The target is the bacterial large ribosomal subunit protein uL18.

Its sequence: MKRLFNPTKNKLRQARHSRVRADVKGTAQTPRLSVFRSLKKISAQLIDDDKGQTLCAADGSQIKEKKAEGYGGKAAQSFLTGKLLAEKAQKKNIVKIVFDRGGYKYHGRVKALAEGARAGGLQF

Our starting nanobody: EVQLLESGGGLVQPGGSLRLSCAASGFTISDHTMSWVRQAPGKGPEWVSAIGFFLGTEDYADSVKGRFTISRDNSKNTLYLQMNSLRAEDTAVYYCAKTDFEDMRVYAYRGQGTLVTVSS

The structures here are modeled, and every effect on binding is a prediction drawn from them rather than a measurement.

We begin with T33→D in the binder's CDR1, numbering sequentially along each chain, and it ranks worse than the start. T33 hydrogen-bonds to the target's Q90 and rests against both Q90 and K91. With aspartate, the binder has no reliable placement. Perhaps a charged group suits this snug spot poorly, even beside a lysine. We keep threonine.

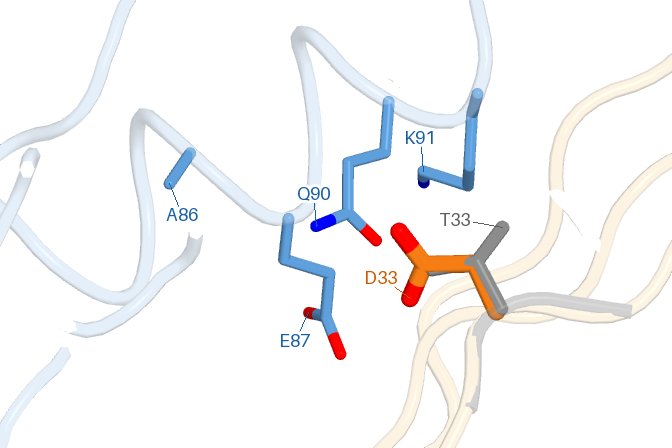
T33→D is shown with the old side chain in gray, the new one in orange, and target residues A86, E87, Q90 and K91 in blue. Only one of the repeated predictions is pictured each time, with dashes for its possible hydrogen bonds; the text follows the consensus of the predictions, so the two can differ.

The change E58→T, in CDR2, ranks better than the start. Glutamate only grazes the target's K91, and threonine does the same, so the contacts don't explain the gain. This variant becomes the best design so far, and we carry T58 forward.

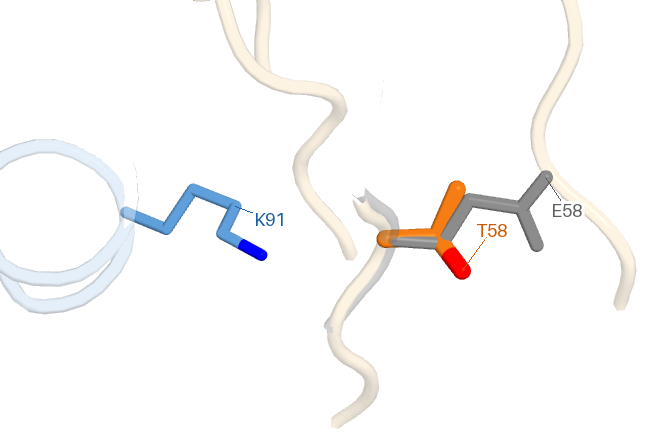
Here is E58→T beside the target's K91.

Back in CDR1, T33→L ranks far worse than the best design so far. Leucine has no hydroxyl to replace threonine's hydrogen bond to the target's Q90, and no convincing complex emerges. Its extra bulk may also be hard to fit against target residues Q90 and K91.

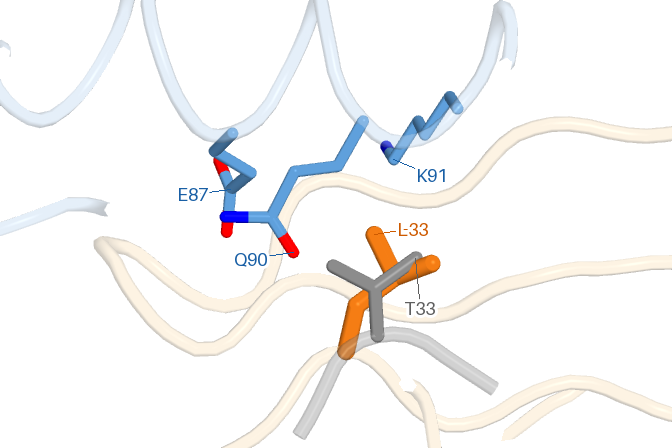
T33→L appears with E87, Q90 and K91 of the target.

With F54→Y in CDR2, the ranking is essentially unchanged. Either ring lies against the target's L80, K83, L84 and E87, and the backbone hydrogen bond to E87 persists. Tyrosine adds a hydrogen bond to the target's E65, but that may only repay the cost of taking those polar groups away from water. We stay with F54.

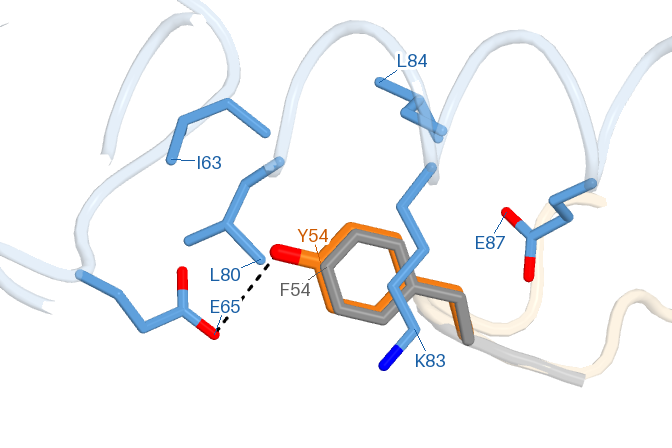
Around F54→Y are target residues I63, E65, L80, K83, L84 and E87.

Now take M104→G in CDR3, which ranks better. In the best design so far, methionine has no consistent contact with the target. Glycine makes a backbone hydrogen bond to the target's Q123, and the binder's F101 gains packing against the target's N93. Removing a long side chain plausibly lets the loop settle closer. G104 joins T58 in the design we carry forward.

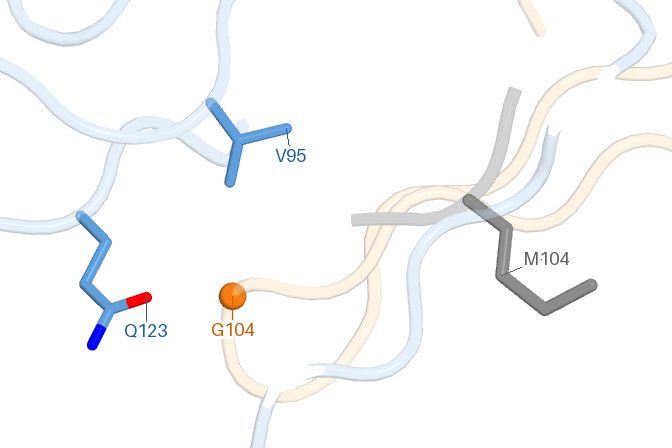
M104→G is drawn near target residues V95 and Q123, with the old binder laid onto the new pose.

The variant with D31→S, in CDR1, ranks better than the best design so far. Neither aspartate nor serine holds a steady contact with the target, so we have no direct interaction to credit. We keep S31 and build on it along with T58 and G104.

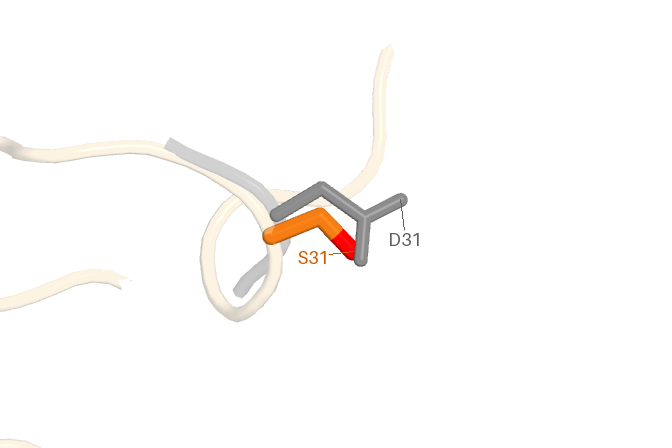
This view shows D31→S, with no target residue close enough to draw.

What about D59→G in CDR2? It ranks far worse. In the best design so far, D59 leans on the target's K91 and forms a salt bridge with it. Glycine offers neither a charge nor a side chain to pack, and the binder's position becomes uncertain. That suggests the pairing with lysine helps hold it in place.

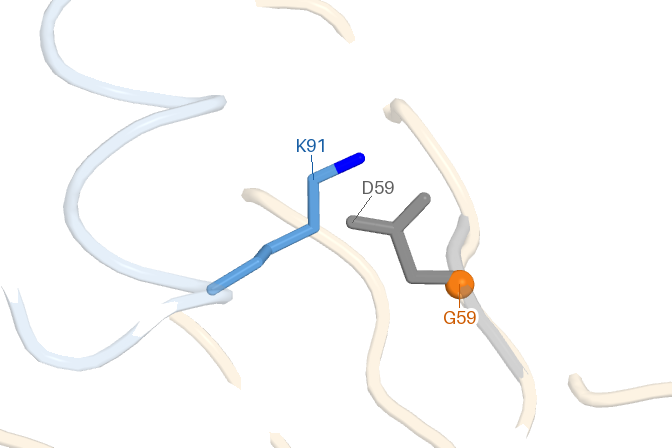
D59→G is laid onto the earlier design's pose, next to the target's K91.

Nearby in CDR2, T57→D ranks far worse too. T57 hydrogen-bonds to the target's E87 and K91 through both side chain and backbone, and it packs against E87. Aspartate touches both residues and forms salt bridges with the target's K88 and K91, but threonine's hydrogen bonds are gone, and the binder's D59 loses its packing on K91. The new salt bridges seem a poor trade, especially with a negative charge now beside the acidic E87.

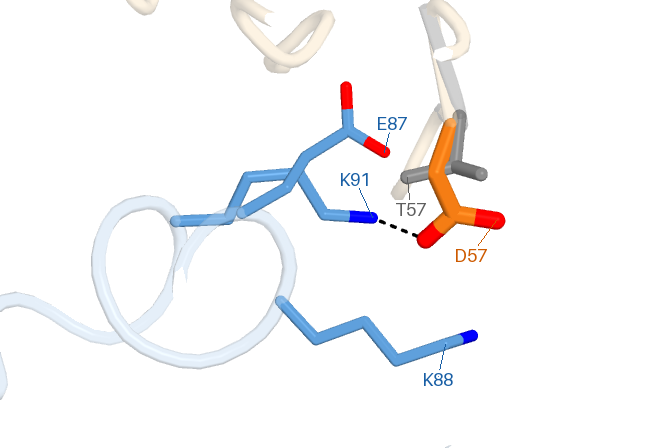
T57→D is seen with target residues E87, K88 and K91, the old binder laid onto the new pose.

When we make D59→W, again in CDR2, the variant ranks far worse. Tryptophan has plenty of surface to pack but cannot replace the salt bridge to the target's K91, and we get no dependable binding arrangement. Since both a tiny and a bulky neutral residue fare badly here, the missing carboxylate is the likeliest shared cause.

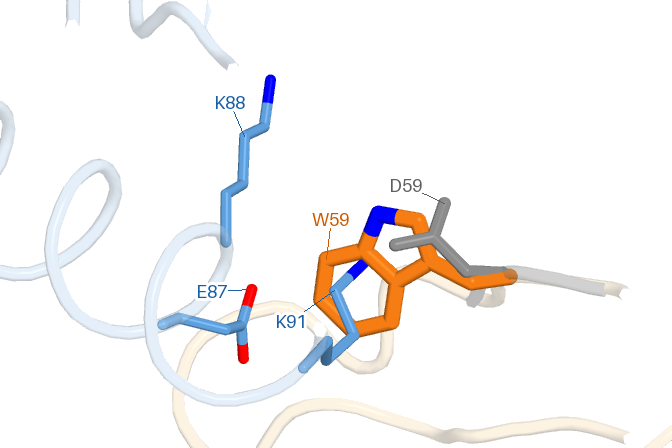
On the earlier design's pose, D59→W is shown with the target's E87, K88 and K91.

L55→D, in the same loop, ranks far worse than the best design so far. Leucine nestles against the target's L84 while its backbone hydrogen-bonds to the target's E87. The aspartate variant cannot be placed with confidence. A reasonable reading is that it gives up a hydrophobic contact and brings like charges together.

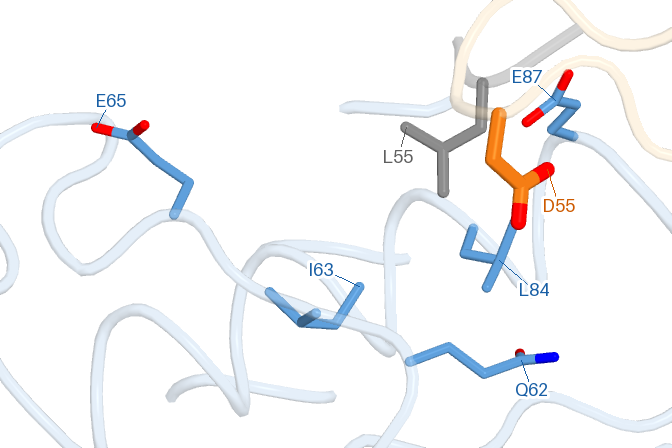
Target residues Q62, I63, E65, L84 and E87 frame L55→D.

Adding a hydroxyl with F53→Y, in CDR2, gives a variant that ranks far worse. F53 fits against K83, A86, E87, Q90 and G120 of the target. Tyrosine keeps the backbone hydrogen bond to E87 and adds a bond to the backbone of G120, but it no longer packs against K83 or A86. Accommodating the hydroxyl appears to shift the ring out of a close fit.

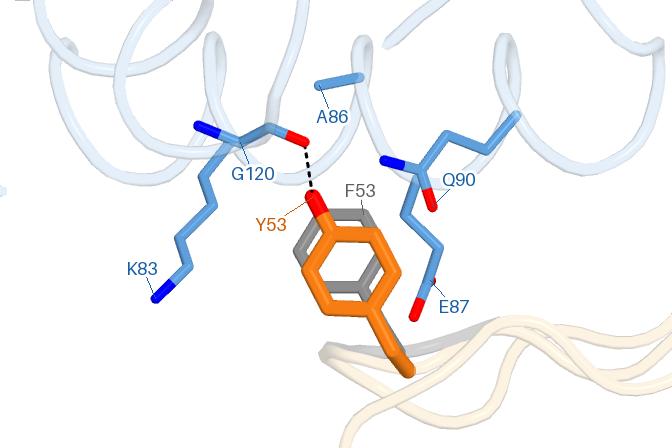
F53→Y is pictured among the target's K83, A86, E87, Q90 and G120.

One residue along, F54→E ranks far worse. The phenylalanine ring covers the target's L80 and L84 and also touches K83 and E87. With glutamate, no trustworthy pose is found. Tyrosine is tolerated here, so the position probably needs a large, mostly nonpolar face, which a charged glutamate cannot supply.

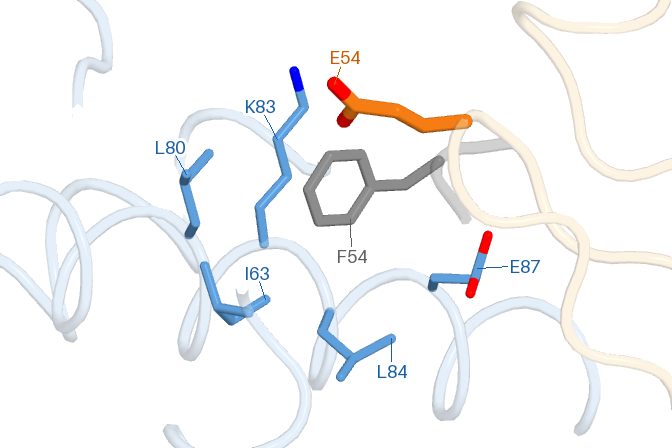
F54→E is overlaid on the earlier design's pose with target residues I63, L80, K83, L84 and E87.

Consider T57→S in CDR2, which ranks worse. Serine retains the side-chain hydrogen bonds to the target's E87 and K91, and the backbone bond to K91. What disappears is the packing against E87 and the backbone bond to it. Threonine's methyl group may both fill space and steady the loop, while keeping the hydroxyl could explain why serine costs less than aspartate.

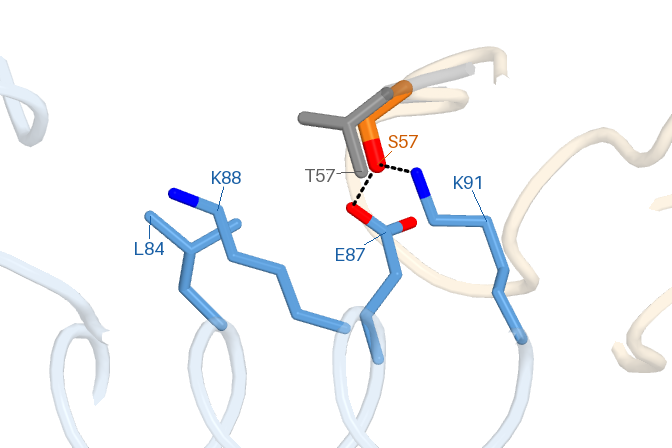
This close-up places T57→S beside the target's L84, E87, K88 and K91.

Over in CDR3, the F101→Y variant ranks far worse. F101 sits against the target's Q90, N93 and V95. Tyrosine still reaches Q90 and V95, and it hydrogen-bonds to the backbone of Q90, but the contact with N93 is lost. As at binder position 53, a new hydrogen bond apparently fails to make up for poorer ring packing.

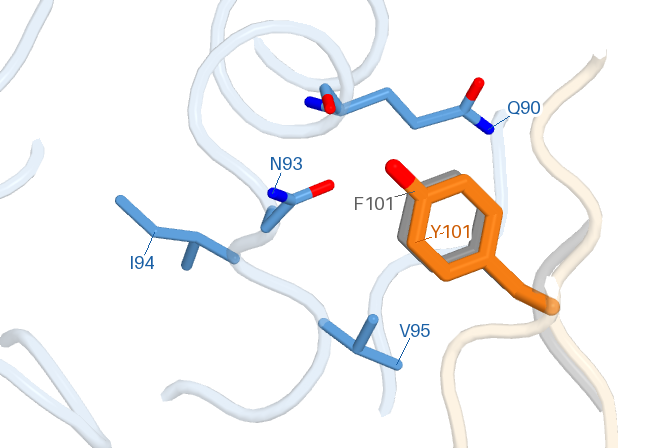
F101→Y is displayed with Q90, N93, I94 and V95 of the target.

Putting in G56→R, in CDR2, makes the design rank far worse. G56 gives a backbone hydrogen bond to the target's E87. Arginine could in principle pair with that glutamate, yet the variant has no clear docking position. The turn may depend on glycine's small size or its unusual backbone freedom.

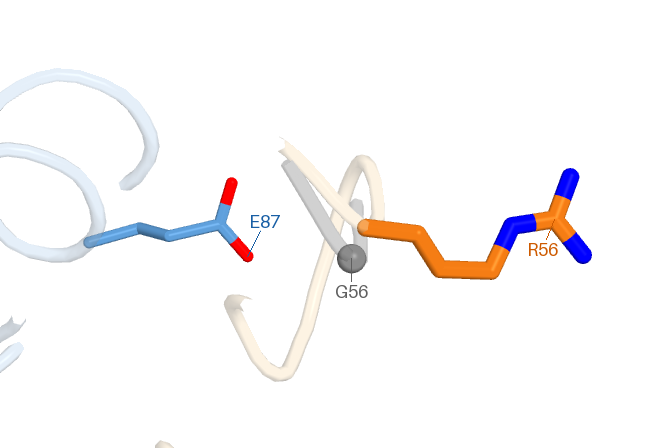
G56→R is set on the earlier design's pose alongside the target's E87.

In CDR1, T33→S ranks far worse than the best design so far. Serine keeps the hydrogen bond and packing with the target's Q90, and even adds a backbone bond to it. However, threonine's packing against the target's K91 is lost, and the binder's T57 loses its backbone bond to the target's E87. The methyl group seems to support the fit beyond its own position.

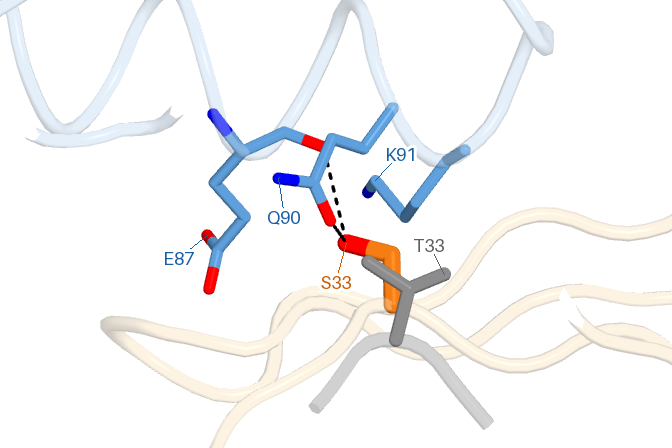
We see T33→S with target residues E87, Q90 and K91.

The best design overall combines D31→S, E58→T and M104→G. It ranks far better than the start, and its interface is predicted with moderate confidence.

Its sequence: EVQLLESGGGLVQPGGSLRLSCAASGFTISSHTMSWVRQAPGKGPEWVSAIGFFLGTTDYADSVKGRFTISRDNSKNTLYLQMNSLRAEDTAVYYCAKTDFEDGRVYAYRGQGTLVTVSS

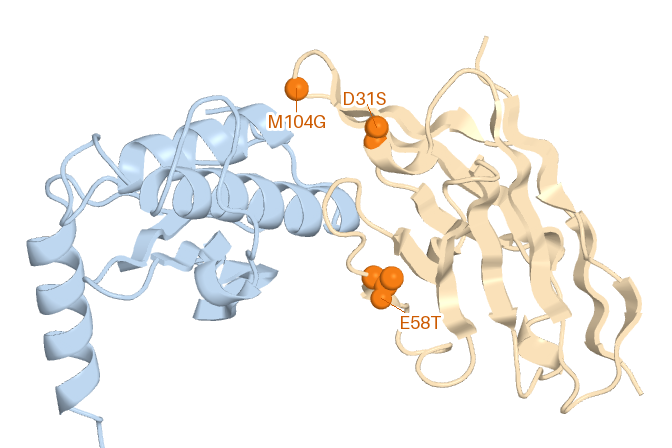
The whole final complex shows the target in pale blue and the binder in pale orange, with side chains that differ from the start as orange spheres.

So what does uL18 want from a binder? The predictions favor a close fit along the target helix running through L80, L84, E87, Q90 and K91, with CDR2 carrying much of the interface. On the binder, that means phenylalanine at 53, phenylalanine or tyrosine at 54, a hydrophobic leucine at 55 and glycine at 56, with their backbone hydrogen-bonded to the target's E87. It also means threonine at 33 and 57, where packing and hydrogen bonding go together, and aspartate at 59 to pair with the target's K91.

In CDR3, the predictions favor phenylalanine at 101, against the target's Q90, N93 and V95, and glycine at 104, whose backbone reaches the target's Q123. They also prefer serine at binder position 31 and threonine at 58 to the original acidic residues, for reasons the contacts leave open.

They argue against acidic side chains at binder positions 33, 54, 55 and 57, against leucine at 33 or arginine at 56, and against trimming T33 or T57 to serine or adding a hydroxyl to F53 or F101. Across these variants, an extra hydrogen bond or salt bridge is not predicted to help when it comes at the expense of the existing fit.